Substitutions in a nanobody against an Azospirillum phosphatase-like domain

The target was the beta-lactamase hydrolase-like protein phosphatase-like domain-containing protein of Azospirillum.

Target sequence: MPTLSQIADGVYAAGQLHDEDLAELARQGVKVIVNNRPDGEEPGQPTAGHAAEVAAKHGMAYHYIPVGREGPTEQAVDQMAAVLKDAQGPLVAHCRSGARSTNIYQMARARLAGAR

Starting nanobody, numbered sequentially along the chain: QVQLVESGGGLVQPGGSLRLSCAASGSTISGKVIGWYRQAPGKQRELVAHILSERFSNYADSVKGRFTISRDNAKNTVYLQMNSLKPEDTAVYYCNEILQFTISGSGLTPLGSGSWGQGTQVTVSS

Computed backbone of the complex, before any changes:
């Protein structure tokens, strides 16, 4: 079972999420899921495509913004910033452990603070 | 850091009602997971209710249907409405932020919290 940690008001970082975790997050009032974990990192890892279907069944927005070993690309940071700008409620960003999700969140927030 | 102060406890008869308040300062409660806990003498502190958003809350089986947790972000306060009180509800009640937790099909389990306040005593007795 993944541990969720608050990284900002209404924003949480988590490790790998499975179908039952997505269902429970929706029940708890989470509105947005961001998956920062590239498909295929481990055998048996849920695919982003499958997780998107599960999230949709539960009424959550789902965004696949993979962050590889080299860190987030400029495009990934821009995508994350756009998601954060539009988010309409509690958001959970996940990867394998939550560390990459925390990092791209911080970079996206810096991008939003500097936008003008 | 958010600071949380509990109030609203007291002595009530069985079947009575109380509303507890968890007033926050130093930071907003908006977007935080807040839980109400209770601890009877000689027992472990247990989570009795938590709230992630205005519309989504969860309750321990022992209080389900009798207690209601709610949040007023404008007043920076979380409430616990306790109805149909029973002697076994006698305890010191605490609120706290749930900083880390696990999620499973059976619900949210707290792992880490903020600092504990003094709590507010609820006594249900004839």

All structures and effects on binding described here came from computational prediction, and none from a laboratory test.

The first mutant combined L52→F in CDR2 with L99→R and S106→G in CDR3. Binder L52 had rested against target Q28 and G29, L99 had shared a backbone hydrogen bond with target Q6, and S106 had no lasting contact. The changes helped predicted binding, and this mutant became the working design. F52 reached target L4, Y12, Q28 and V30, R99 kept the backbone bond, and G106 grazed target E24, while binder G31 and F101 lost contacts with target Y12. The ring probably filled a largely nonpolar patch better, although its contribution was not isolated.

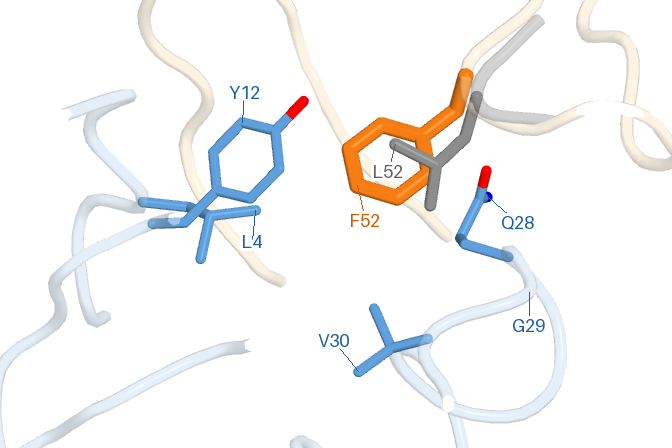
L52→F among target L4, Y12, Q28, G29 and V30, with the old side chain gray, the new one orange and target residues blue. Here and below, any dashes link polar atoms that lie close in one sampled model; only those that persist from model to model count as bonds in the text.

Next, F101→N replaced a binder residue that lay against target L4 and hydrogen-bonded to its backbone. The prediction was a large regression from the working design. No reliable binding pose emerged. Asparagine could in principle make the same backbone bond, so the loss of nonpolar bulk beside L4 was the likelier cause.

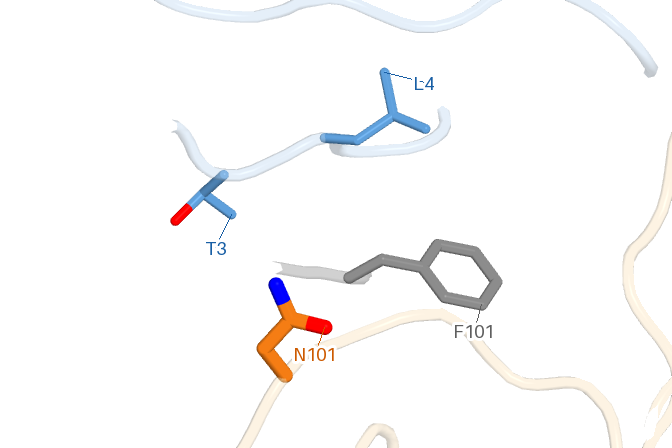
F101→N, overlaid on the earlier pose, beside target T3 and L4.

Another mutant joined F56→Y, E97→R and I103→S. Binder F56 had leaned on target R27 and Q28, and E97 had brushed target Q6. I103 had nestled among target P2, L4, D21, E24 and L25, with a backbone bond to P2. Modelled binding after these substitutions was greatly reduced. The nanobody could not be placed with confidence. Losing the well-surrounded isoleucine was a plausible cause, but the three effects could not be separated.

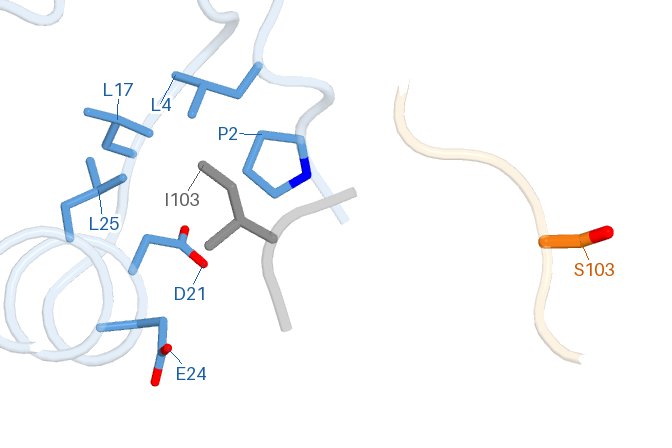
I103→S, overlaid on the earlier pose, among target P2, L4, L17, D21, E24 and L25.

F52→I exchanged the binder ring touching target L4, Y12, Q28 and V30 for a branched aliphatic side chain. With this substitution, affinity was expected to fall sharply. I52 met only target Q28 and P90. Binder H50 and F101 regained contacts with target Q28 and Y12, respectively, but T102 and I103 let go of target M1 and P2. Nonpolar character alone seemed insufficient, perhaps because isoleucine branches near the backbone and lacks the ring's reach.

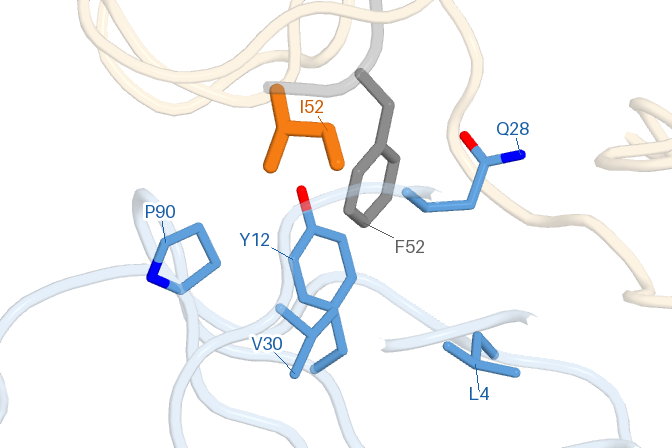
F52→I with target L4, Y12, Q28, V30 and P90.

I103→K put a positive charge where the binder's isoleucine had touched both the nonpolar P2, L4 and L25 and the acidic D21 and E24 of the target. Were it made, binding would be severely compromised, according to the prediction. No dependable complex was found. Any attraction to the acids apparently could not repay the cost of crowding a charge among leucines.

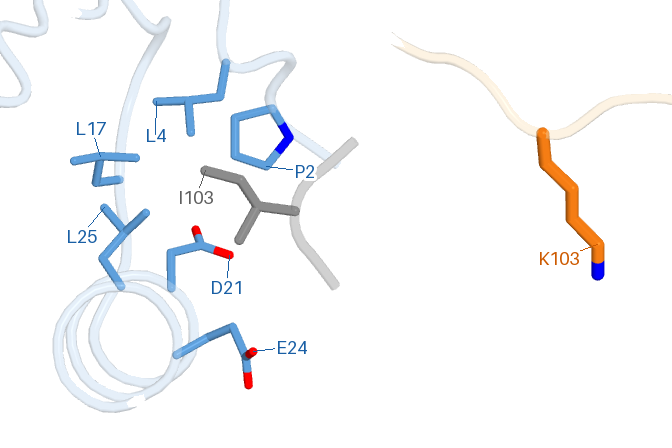
I103→K, overlaid on the earlier pose, among target P2, L4, L17, D21, E24 and L25.

S53→E altered a CDR2 serine that hydrogen-bonded to the backbone of target Q28 and sat against G29. The mutant was predicted to come out behind the working design. E53 touched target P90 instead, while binder F52 lost target L4 and T102 lost target M1. Glutamate was probably too long for this close approach, and its charged side chain could not donate a hydrogen bond as a hydroxyl can.

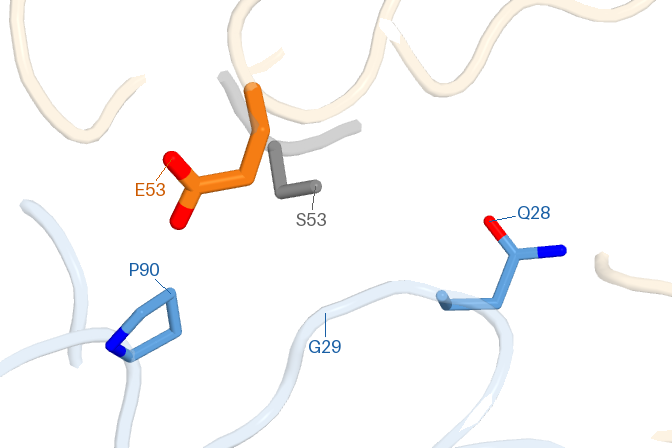
S53→E near target Q28, G29 and P90.

I103→R returned to the binder isoleucine lodged between the target's N-terminal segment and the helix bearing D21, E24 and L25. The change badly hurt predicted binding. The pose was uncertain, leaving no trustworthy new contacts. As with lysine, a long, charged side chain seemed unable to stand in for compact nonpolar packing.

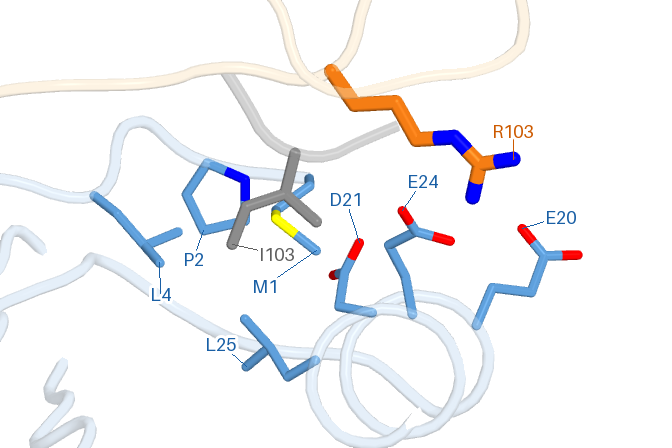
I103→R with target M1, P2, L4, E20, D21, E24 and L25.

F52→T placed a small hydroxyl-bearing residue where the binder's ring had spanned target L4, Y12, Q28 and V30. The computed result was a steep regression from the working design. No convincing pose remained. Threonine branches like isoleucine but is shorter and more polar, so it presumably covered little of the patch.

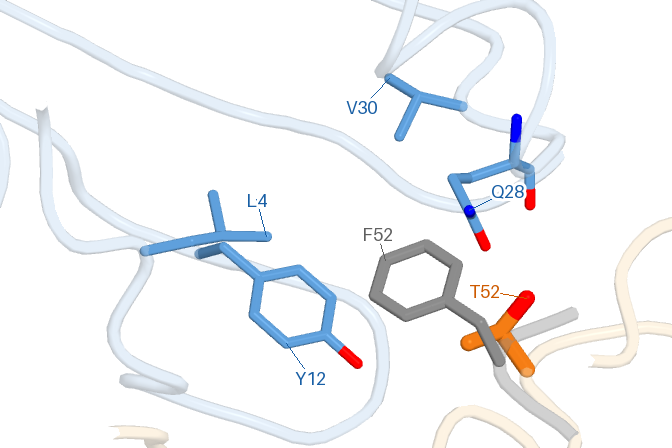
F52→T, overlaid on the earlier pose, facing target L4, Y12, Q28 and V30.

K32→H, F101→L and L111→T came together. Binder K32 in CDR1 had formed a salt bridge with target D9, F101 had lain on target L4, and L111 on target T3. Predicted binding afterward was much reduced. The arrangement of the complex was unresolved. A lost charge pair and smaller side chains along the target's strand could each have contributed.

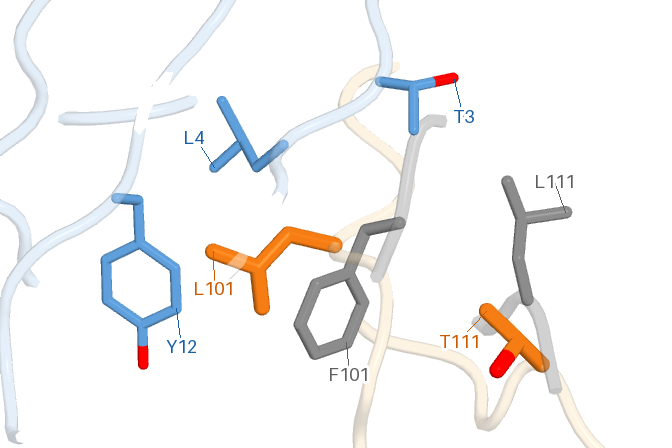
F101→L and L111→T with target T3, L4 and Y12.

F52→Q offered a flexible amide in place of the binder ring that met target L4, Y12, Q28 and V30. In that event, affinity was expected to drop steeply. Again no credible pose was obtained. Glutamine reaches farther than threonine, which suggested that length could not replace a broad nonpolar surface.

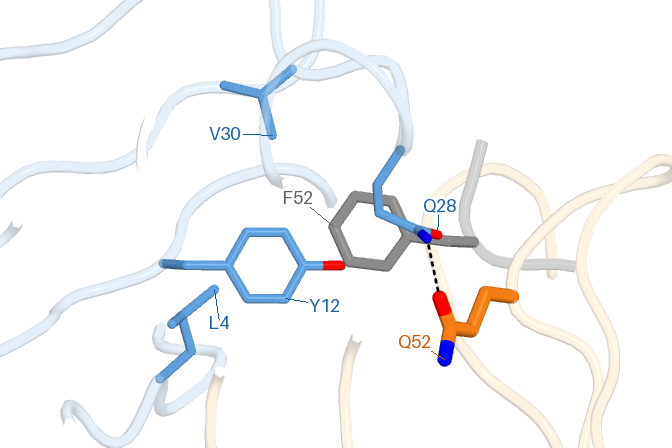
F52→Q facing target L4, Y12, Q28 and V30.

F56→S removed another CDR2 ring, the one resting on R27 and Q28 of the target's helix. If it were made, binding would improve, the prediction indicated, and the mutant became the working design. S56 gave up R27 but stayed against Q28 and hydrogen-bonded to it. This polar end of the helix probably suited a hydroxyl better than a phenyl ring.

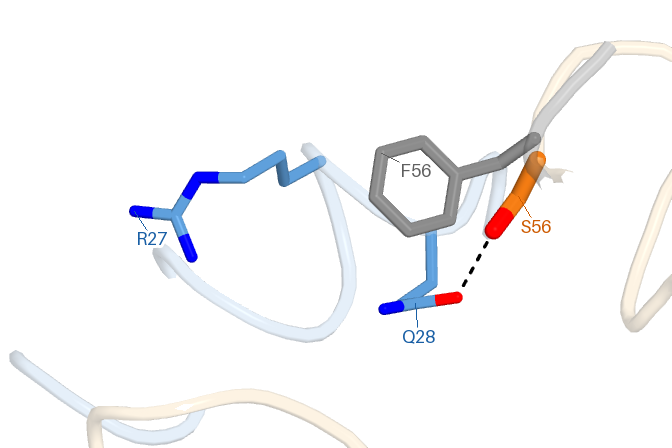
F56→S beside target R27 and Q28.

The next mutant carried S30→G, F52→N and I103→V. Binder S30 had only skimmed target D9, whereas F52 had covered the patch around target Y12, and I103 had packed between the target's N-terminal segment and helix. It was predicted to come out far behind the working design. It had no well-defined pose. Earlier polar replacements at position 52 made asparagine a likely cause, leaving open whether valine alone would be tolerated.

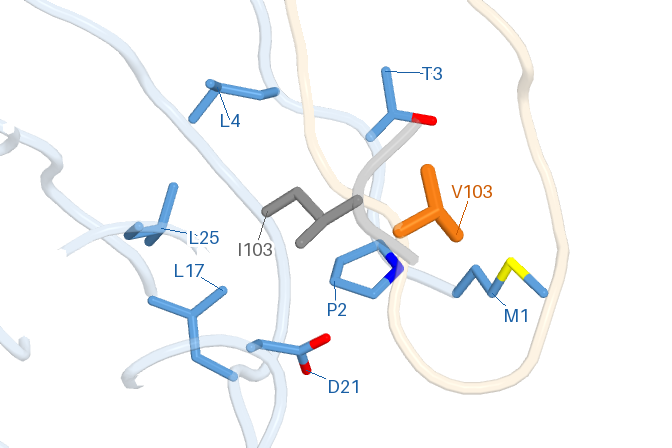
I103→V, overlaid on the earlier pose, near target P2, L4, L17, D21 and L25.

K32→H was then tried alone, replacing the binder lysine paired with target D9. The change hurt modelled binding. H32 made only glancing contact with target Q6 and D9, although binder L108 gained a contact with target L4. Histidine is shorter and mostly uncharged at neutral pH, and the missing salt bridge probably explained the decline.

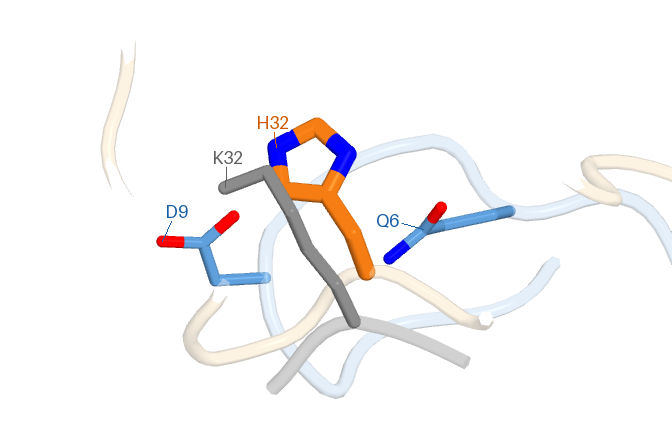
K32→H near target Q6 and D9.

T102→S, G107→R and L111→I altered loosely engaged CDR3 residues. T102 had lightly touched target P2, G107 target E24 and Q28, and L111 target T3. The prediction was an improvement on the working design, and all three were kept. S102 settled against target M1, while R107 and I111 only grazed target E24 and T3. Binder I103 reached target L17, and the backbones of binder G105 and G106 hydrogen-bonded to target D21, though some packing on target P2, L4 and S5 was lost. The gain may have come from the loop reseating against the helix, and could not be assigned to any one substitution.

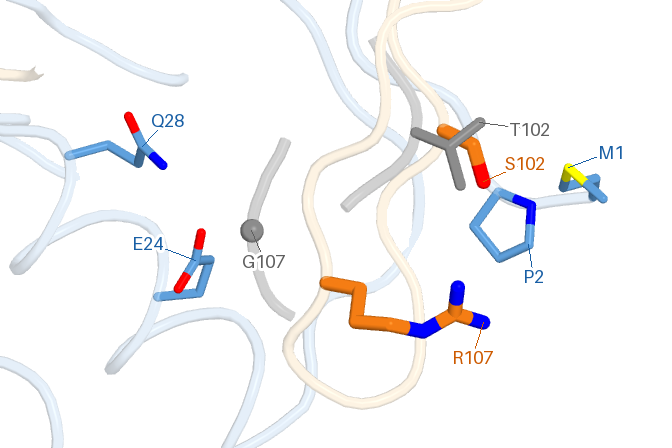
T102→S and G107→R with target M1, P2, E24 and Q28.

S56→F restored the original ring in place of the binder serine bonded to target Q28. Computed binding after the reversal was reduced. F56 lay against target R27, Q28 and G29 without the hydrogen bond, again suggesting that a polar match mattered more here than wider contact.

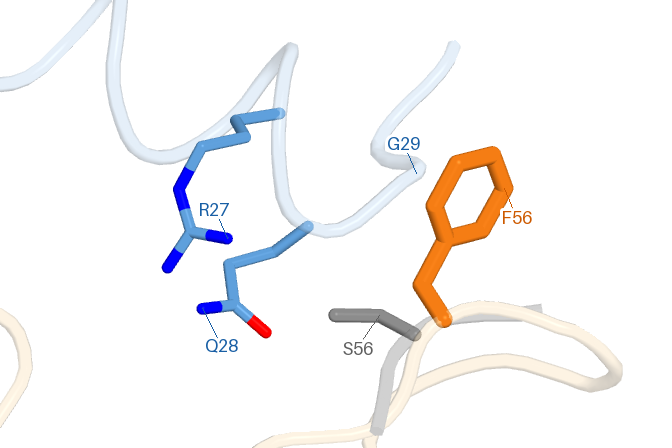
S56→F beside target R27, Q28 and G29.

The best design therefore carried L52→F, F56→S, L99→R, T102→S, S106→G, G107→R and L111→I. It was predicted to bind far better than the starting nanobody, with a confidently modelled interface.

Final sequence: QVQLVESGGGLVQPGGSLRLSCAASGSTISGKVIGWYRQAPGKQRELVAHIFSERSSNYADSVKGRFTISRDNAKNTVYLQMNSLKPEDTAVYYCNEIRQFSISGGRLTPIGSGSWGQGTQVTVSS

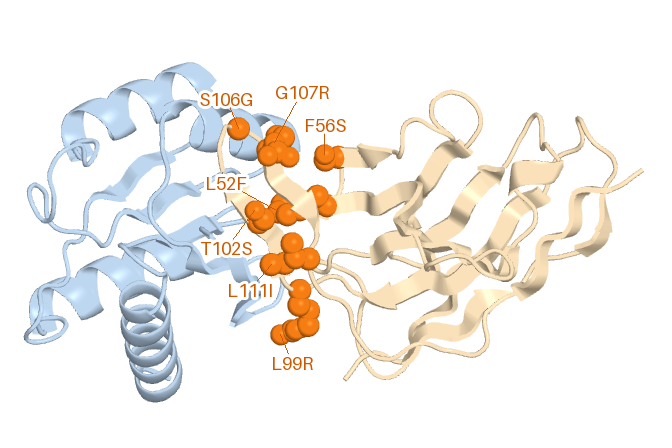
The final complex, with the target pale blue, the binder pale orange and side chains that differ from the start as orange spheres.

Overall, the predictions favored a binder whose CDR3 backbone paired with target Q6, L4 and P2 through positions 99, 101 and 103. Nonpolar side chains anchored it: F101 on target L4, I103 against target L17, D21 and L25, and an aromatic F52 on target Y12, Q28 and V30. Around these, they favored a positive K32 opposite target D9, small hydroxyl side chains at binder positions 53 and 56 for target Q28, and a loop presenting the backbone of G105 and G106 to target D21. They disfavored replacing F52 with polar or beta-branched residues, putting asparagine at 101, and placing a positive charge at 103 despite the nearby acids. Histidine at 32, glutamate at 53 and phenylalanine at 56 carried smaller but clear predicted costs.